Target, a bacterial acetyltransferase (possibly a single domain): MQFLSPITLKGQFATIEPLHPEHHDALIAAVSDGKLWKLWYTAVPKPENMRAEIERRLHLQQQGSMLPFVIRRNDTGALCGMTTYMNADSVHRRVEIGSTWYAASAQRTGINTECKLMMLTHAFEDMHCIAVEFRTHWMNQQSRAAIARLGAKQDGVLRNHMRMPDGSYRDTVVFSIIESEWPTVRRHLQFKLGR

Starting design, an 81-residue minibinder: SFKPEKFNNEQMIKLFYRLYRADKAGEKYGGLTAKEKQAFLTVLINRLAEGELKPTPEQREEMLALAKKMGYSEEPDDQIQ

Co-folded model of the target and the binder:
């Protein structure tokens, strides 16, 4: 079985489904829900760029480095975001969860927490990962705090990791949850969902 | 048309208790479609979080309990970007 095999993850509030080209119009509707382009150091795909972003993610899937998803909210059946397993390492059984965004109307819900619970469960318990990574820009203090509250620990900072489109250099903070920590993180996430 | 963003606080509280009583009775939507319920709960939780809806302490507790049961939270989700 391939390390990144397509799967649908069904939860109480959300269902995570494999990305397909036919999701284009529904994803445009989802990304147009709110003012999602507020932060200079994040990349939420604009509606006019959605087709190219879908094609980019599907290409990475073909290469085996990404498993891209759409997020469906179960109460209305509407798509409300995207997420991925990415930077997959099948030799050492490591993966990153990233390239994630949610429509504004989904952001005061349990959808993100449930998506993390489902994806971490699958990564540790079905894919047998030794670690799952989360990465963010050094200046993104909000994301750094959110990753820490999830239960991840900082592995390091990649200094001058990338050039940004505006010409600045990005330091990337790398966090992970390791397999021995997963039972505690799982309990924490279940508690946050009132389970 | 159903536009909960235009409701005043009295309309918000009245519709909330219609949903609250429907939930207690085991009814799914209290006479609203799924999209209408989602739109209303989104406005309700936003107004609670921003201090715009001024319920009594008891009403606030009931609103947060129903919202949590329906998968909503006064705190913004921890976005990882």
């Amino acid at each position: 079985m391939q390390f990144l095999s397509p799967i649908t993850l069904k939860g109480q509030f959300a269902t995570i489904e494999p990305l397909h080209p036919e999701h284009h119009d529904a994803l445009i509707a989802a990304v147009s829900d709110g003012k999602l382009w507020k932060l200079w150091y994040t990349a939420v795909p604009k509606p006019e760029n959605m087709r190219a972003e879908i094609e980019r993610r599907l290409h990475l899937q073909q290469q085996g480095s990404m498993l891209p998803f759409v997020i469906r909210r179960n109460d209305t059946g509407a798509l409300c975001g995207m997420t991925t397993y990415m930077n997959a390492d099948s030799v050492h059984r490591r993966v990153e969860i990233g390239s994630t965004w949610y429509a504004a109307s989904a952001q005061r819900t349990g959808i993100n927490t449930e998506c993390k619970l489902m994806m971490l469960t699958h990564a540790f318990e079905d894919m047998h990962c030794i670690a799952v990574e989360f990465r963010t820009h050094w200046m993104n203090q909000q994301s750094r705090a959110a990753i820490a509250r999830l239960g991840a620990k900082q592995d390091g900072v990649l200094r001058n990791h990338m050039r940004m489109p505006d010409g600045s250099y990005r330091d990337t903070v790398v966090f992970s949850i390791i397999e021995s920590e997963w039972p505690t993180v799982r309990r924490h996430l279940q508690f946050k969902l009132g389970r | 048309s159903f536009k909960p963003e235009k409701f005043n606080n009295e309309q918000m509280i009245k519709l909330f208790y219609r949903l609250y009583r429907a939930d207690k009775a085991g009814e799914k939507y209290g006479g609203l479609t799924a999209k209408e319920k989602q739109a209303f709960l989104t406005v309700l939780i936003n107004r609670l979080a921003e201090g715009e809806l001024k319920p009594t302490p008891e009403q606030r507790e009931e609103m947060l309990a129903l919202a949590k049961k329906m998968g909503y939270s006064e705190e913004p989700d921890d976005q990882i970007q």

The site centred on target residues Tyr102 to Thr113, with further contacts around Arg73 and at a hydrophobic patch formed by Phe134, Ala146 and Ile147. The binder engaged it through helix 2 and an extended tail, Gly71 to Gln81. All structures and outcomes were computed rather than measured.

## Mutant 1: A34G

A34G removed the methyl group of binder Ala34, in helix 2, which grazed target Asp75 and Thr76. The predicted interface was far less stable than that of the starting design. No reliable pose emerged, perhaps because this position needs a compact, helix-favoring residue.

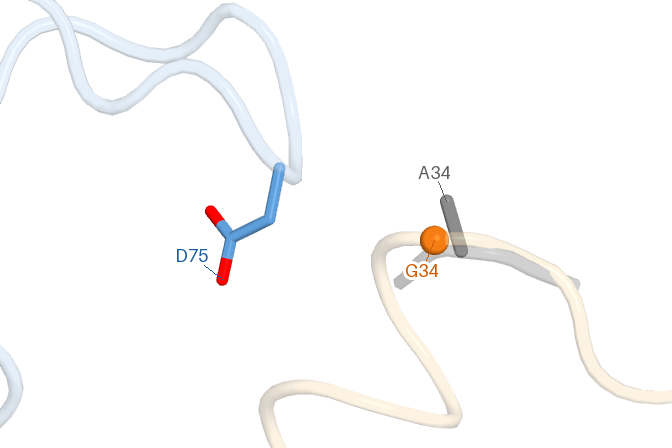
A34G beside target Asp75, with the old side chain in gray, the new in orange and target residues in blue. These views use one predicted model apiece and draw its polar contacts as dashes; only those that persist from model to model count as bonds in the text.

## Mutant 2: D77M

D77M replaced binder Asp77, a tail residue that paired backbones with target Gln107, lay against Asn112 and hydrogen-bonded to Thr113. The computed call was better, and this mutant became the running best. Met77 kept the backbone bond and packed against target Tyr102, Gln107 and Asn112, while binder Gln79 gained a hydrogen bond to target Gln107. The longer, nonpolar side chain probably covered enough surface to outweigh the lost Thr113 bond.

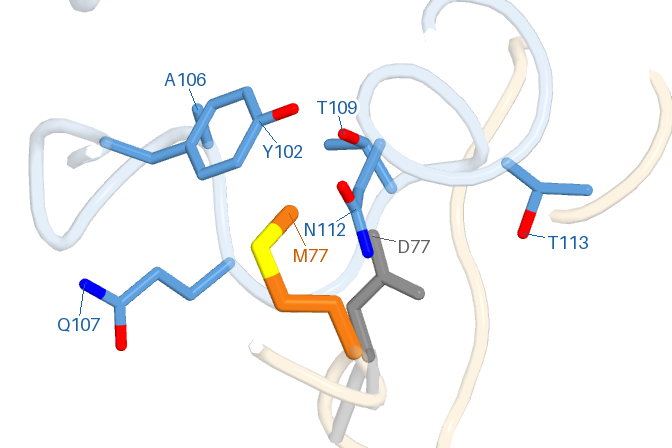
D77M among target Tyr102, Gln107, Asn112 and Thr113.

## Mutant 3: Q79G

Q79G removed the side chain of binder Gln79, which hydrogen-bonded to target Gln107. With this swap, predicted binding went down. Gly79 only brushed target Asn112 and Ala146. Binder Ile80 left target Phe134 and Ile147, and its backbone replaced that of binder Gln81 in bonding to target Ser143. Gln79 may have held the tail's end in register.

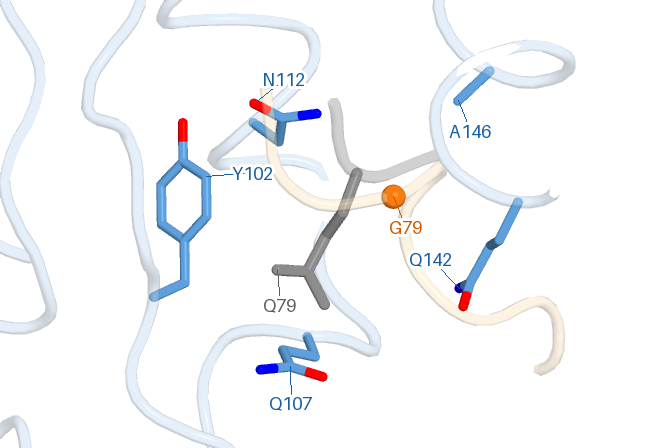
Q79G near target Gln107, Asn112 and Ala146.

## Mutant 4: I45T/M77Q

I45T/M77Q put polar residues at binder Ile45, which rested on target Arg108 from helix 2, and binder Met77, which contacted target Tyr102, Gln107 and Asn112. The modelled interface was far less stable than that of the running best. The binder could not be placed reliably. Lost nonpolar packing was a plausible cause, though the swaps were not separated.

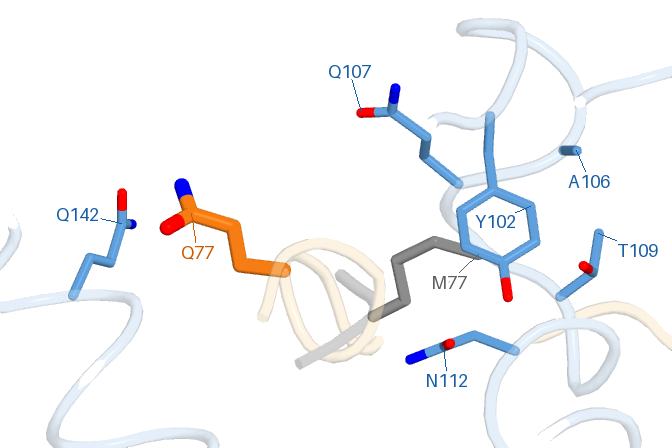
M77Q, laid onto the earlier design's pose, near target Tyr102, Gln107 and Asn112.

## Mutant 5: D78F

D78F replaced binder Asp78, which formed salt bridges with target Arg149 and Lys192, touched Ala146 and bonded through its backbone to Asn112. The computed call was far worse. Phe78 lay instead against target Thr100, Tyr102 and Asn112. Binder Glu75 picked up target Arg149, but binder Met77 lost target Tyr102, and binder Ile80 traded target Phe134 for Thr42 and Val44. Removing the charged anchor apparently rearranged the tail.

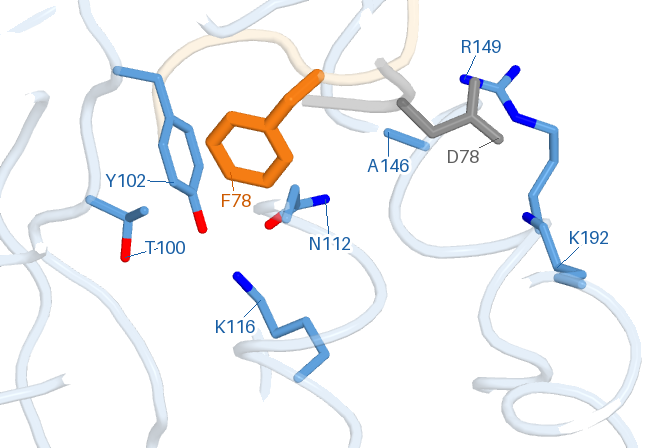
D78F with target Thr100, Tyr102, Asn112, Arg149 and Lys192.

## Mutant 6: E75D/Q79P

E75D/Q79P changed binder Glu75, which skimmed target Gln107 and Arg108, and binder Gln79, which hydrogen-bonded to target Gln107. With both swaps, expected binding fell. Asp75 remained marginal, whereas Pro79 packed against target Gln107 and Gln142. Binder Ile80 moved from target Phe134 and Ile147 to Val44. The resemblance to Q79G suggested, without proving, that position 79 was responsible.

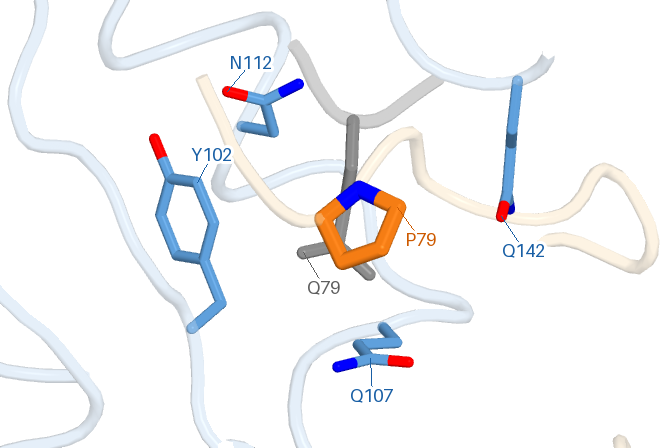
Q79P near target Tyr102, Gln107 and Gln142.

## Mutant 7: I45V

I45V shortened binder Ile45, which leaned on target Arg108. The predicted interface became far less stable, and no dependable pose was found. Isoleucine's full nonpolar reach may have been needed to meet the arginine's aliphatic stem.

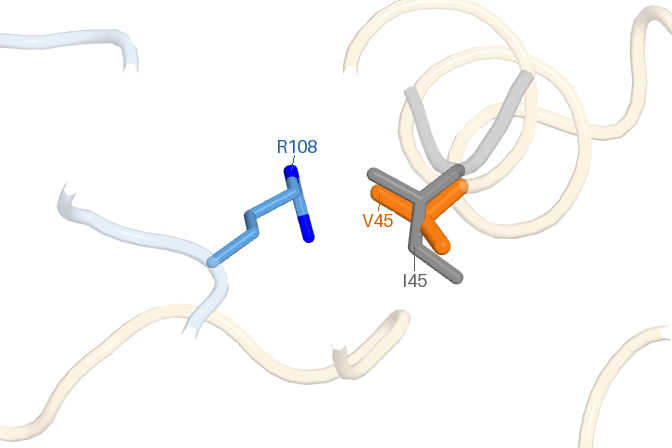
I45V beside target Arg108.

## Mutant 8: A34Q

A34Q lengthened binder Ala34, in glancing contact with target Asp75 and Thr76. The computed call was far worse. The pose was too uncertain to assign contacts, but together with A34G the result suggested a need for both small size and helix propensity.

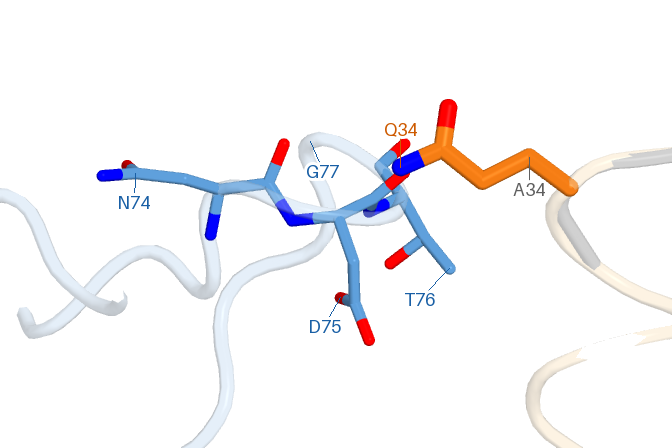
A34Q, laid onto the earlier design's pose, near target Asp75 and Thr76.

## Mutant 9: N46Y/M77Y

N46Y/M77Y placed tyrosines at binder Asn46, which hydrogen-bonded to target Arg108 from helix 2, and binder Met77, which lay against target Tyr102, Gln107 and Asn112. With these swaps, predicted binding dropped sharply. No convincing pose remained. Either rigid ring might have been hard to accommodate.

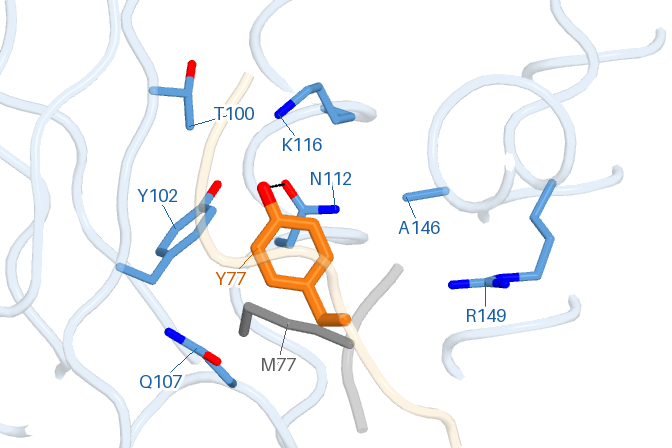
M77Y near target Tyr102, Gln107 and Asn112.

## Mutant 10: N46Q/M77D

N46Q/M77D lengthened binder Asn46, the partner of target Arg108, and restored aspartate where binder Met77 met target Tyr102, Gln107 and Asn112. The modelled interface was far less stable. Gln46 only grazed target Arg108, Asp77 bonded to target Gln107 and Asn112 but missed Tyr102, and binder Gln79 lost its hydrogen bond. Undoing D77M likely explained part of the decline, while the share due to N46Q was unresolved.

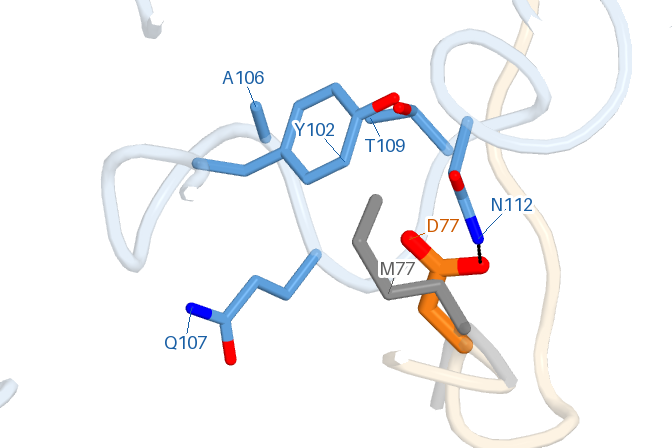
M77D near target Tyr102, Gln107 and Asn112.

## Mutant 11: K35Y

K35Y replaced binder Lys35, in helix 2, which lightly touched target Thr76. The computed call was better, and K35Y joined D77M in the running best. Tyr35 touched the threonine just as lightly, so the contacts did not explain the gain.

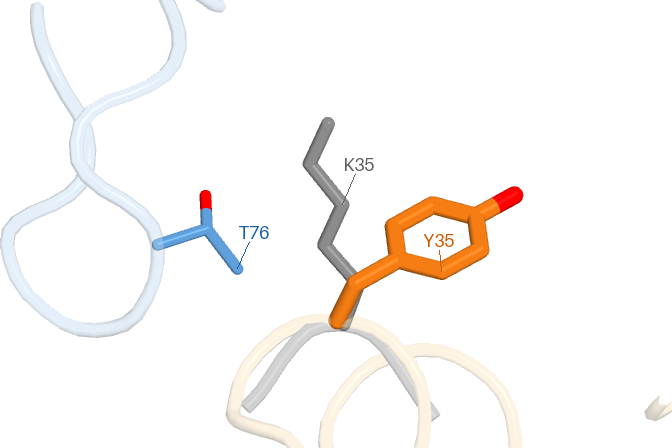
K35Y beside target Thr76.

## Mutant 12: I80V

I80V trimmed binder Ile80, which sat on target Phe134, Ala146 and Ile147. With this swap, expected binding fell steeply against the new running best. Val80 retained only target Ile147, while binder Gln79 lost target Tyr102 and binder Gln81 lost target Ser143. Valine was probably too short to span the patch and steady its neighbors.

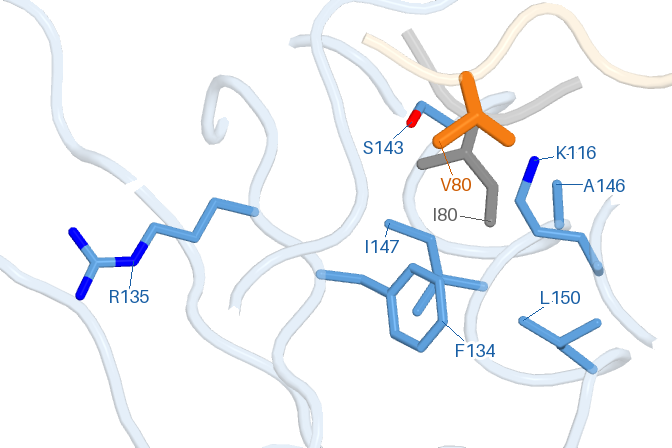
I80V facing target Phe134, Ala146 and Ile147.

## Mutant 13: Q79G

Q79G was repeated in the current running best, where binder Gln79 packed against target Tyr102 and Gln107 and hydrogen-bonded to the latter. The predicted interface was far less stable. Gly79 merely brushed target Ala146, binder Ile80 again left target Phe134 and Ile147, and binder Gln81 lost target Ser143. This supported a role for glutamine in positioning the residues after it.

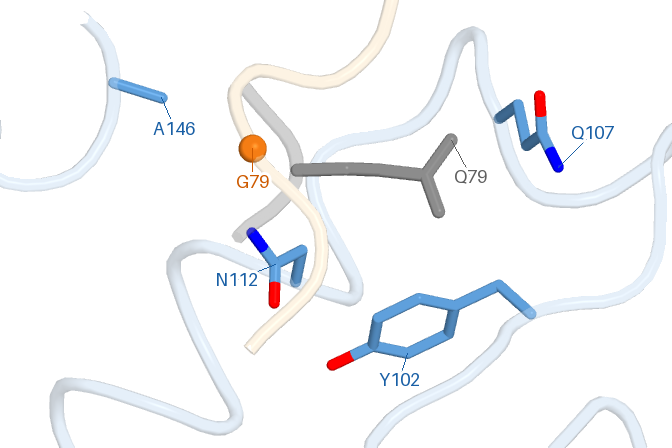
Q79G near target Tyr102, Gln107 and Ala146.

## Mutant 14: Q81L

Q81L replaced the binder's terminal Gln81, whose backbone hydrogen-bonded to target Thr136, Asn140 and Ser143. The computed call was far worse. Leu81 paired backbones with target Ser99 instead, and binder Gln79 lost target Tyr102. Although the original bonds used the backbone, a hydrophobic side chain may have steered the terminus away from them.

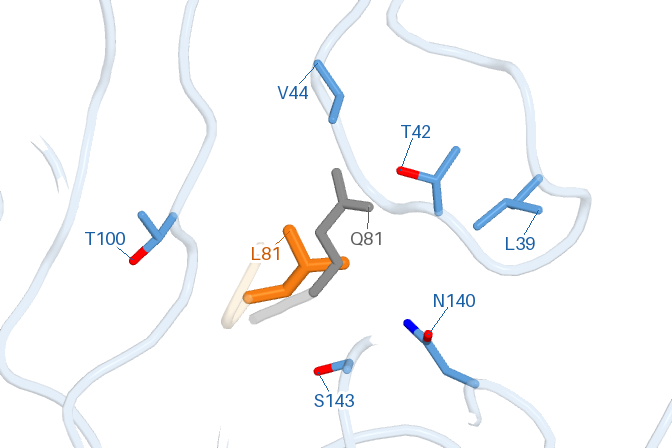
Q81L with target Thr100, Asn140 and Ser143.

## Mutant 15: N46E/A67L

N46E/A67L changed binder Asn46, hydrogen-bonded to target Arg108, and binder Ala67, a helix 3 residue without persistent target contact. With both swaps, predicted binding went up, and the pair entered the running best. Glu46 only skimmed target Arg108, Leu67 made no lasting contact, and binder Pro76 regained packing against that arginine. Charge attraction from Glu46 or internal packing by Leu67 could have helped, but neither was tested alone.

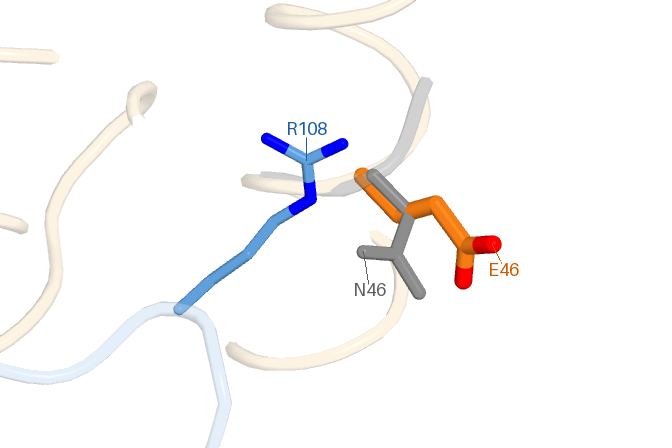
N46E beside target Arg108.

## Mutant 16: E50W/G71E

E50W/G71E changed binder Glu50, which grazed target Arg108 from helix 2, and binder Gly71, which paired backbones with target Gly110. The modelled interface was far less stable, with no trustworthy pose. A side chain at position 71 may have obstructed the close backbone approach, although the tryptophan could also have contributed.

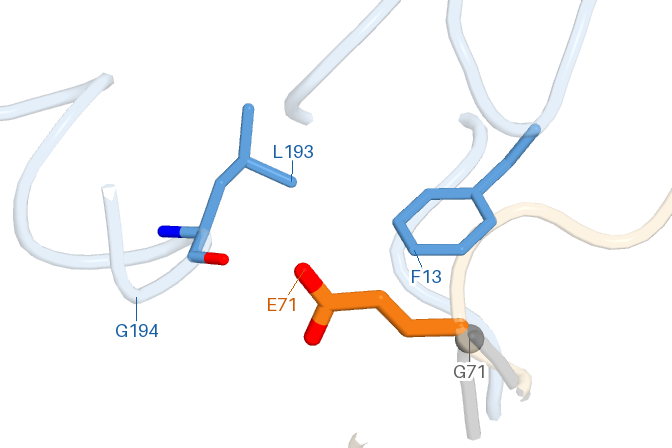
G71E, laid onto the earlier design's pose, near target Phe13, Leu193 and Gly194.

## The best design and the target's preferences

The overall best carried K35Y/N46E/A67L/D77M: SFKPEKFNNEQMIKLFYRLYRADKAGEKYGGLTAYEKQAFLTVLIERLAEGELKPTPEQREEMLALLKKMGYSEEPMDQIQ

It was predicted to bind far better than the starting design, through a confidently modelled interface in which binder Tyr35 now packed against target Thr76.

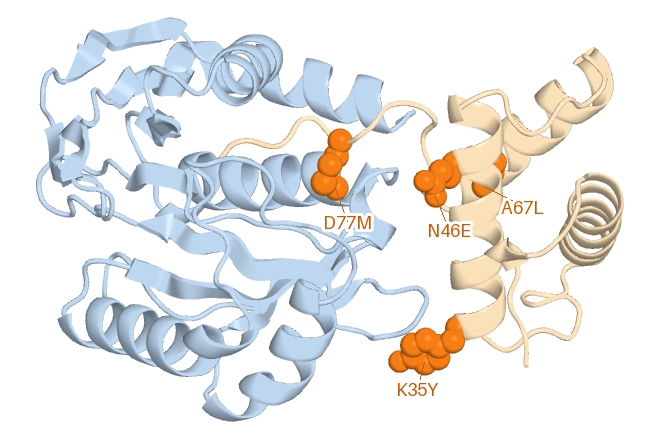
The final complex, with the target in pale blue, the binder in pale orange and side chains differing from the start as orange spheres.

The predictions favored an extended binder tail, held by backbone hydrogen bonds and closely matched side chains. These were flexible, nonpolar Met77 against target Tyr102, acidic Asp78 opposite target Arg149, polar Gln79 bonded to target Gln107, and Ile80 spanning target Phe134, Ala146 and Ile147. Glutamine was preferred to leucine at the binder's terminus, beside target Ser143.

They also favored surrounding target Arg108 with binder Ile45, Pro76 and the backbone of Ser73 and Glu74. In helix 2, small Ala34 and aromatic Tyr35 were preferred, whereas Glu46 was supported only together with Leu67 in helix 3. Binder Gln38, Thr42 and Tyr72 also made contacts but were never varied.

The predictions argued against shortening binder Ile45 or Ile80, placing glycine or glutamine at 34, exchanging the acid at 78 for an aromatic ring, or removing the side chain at 79. Proline at 79, glutamine or tyrosine at 77, and loss of Gly71 were disfavored only in combination with other swaps.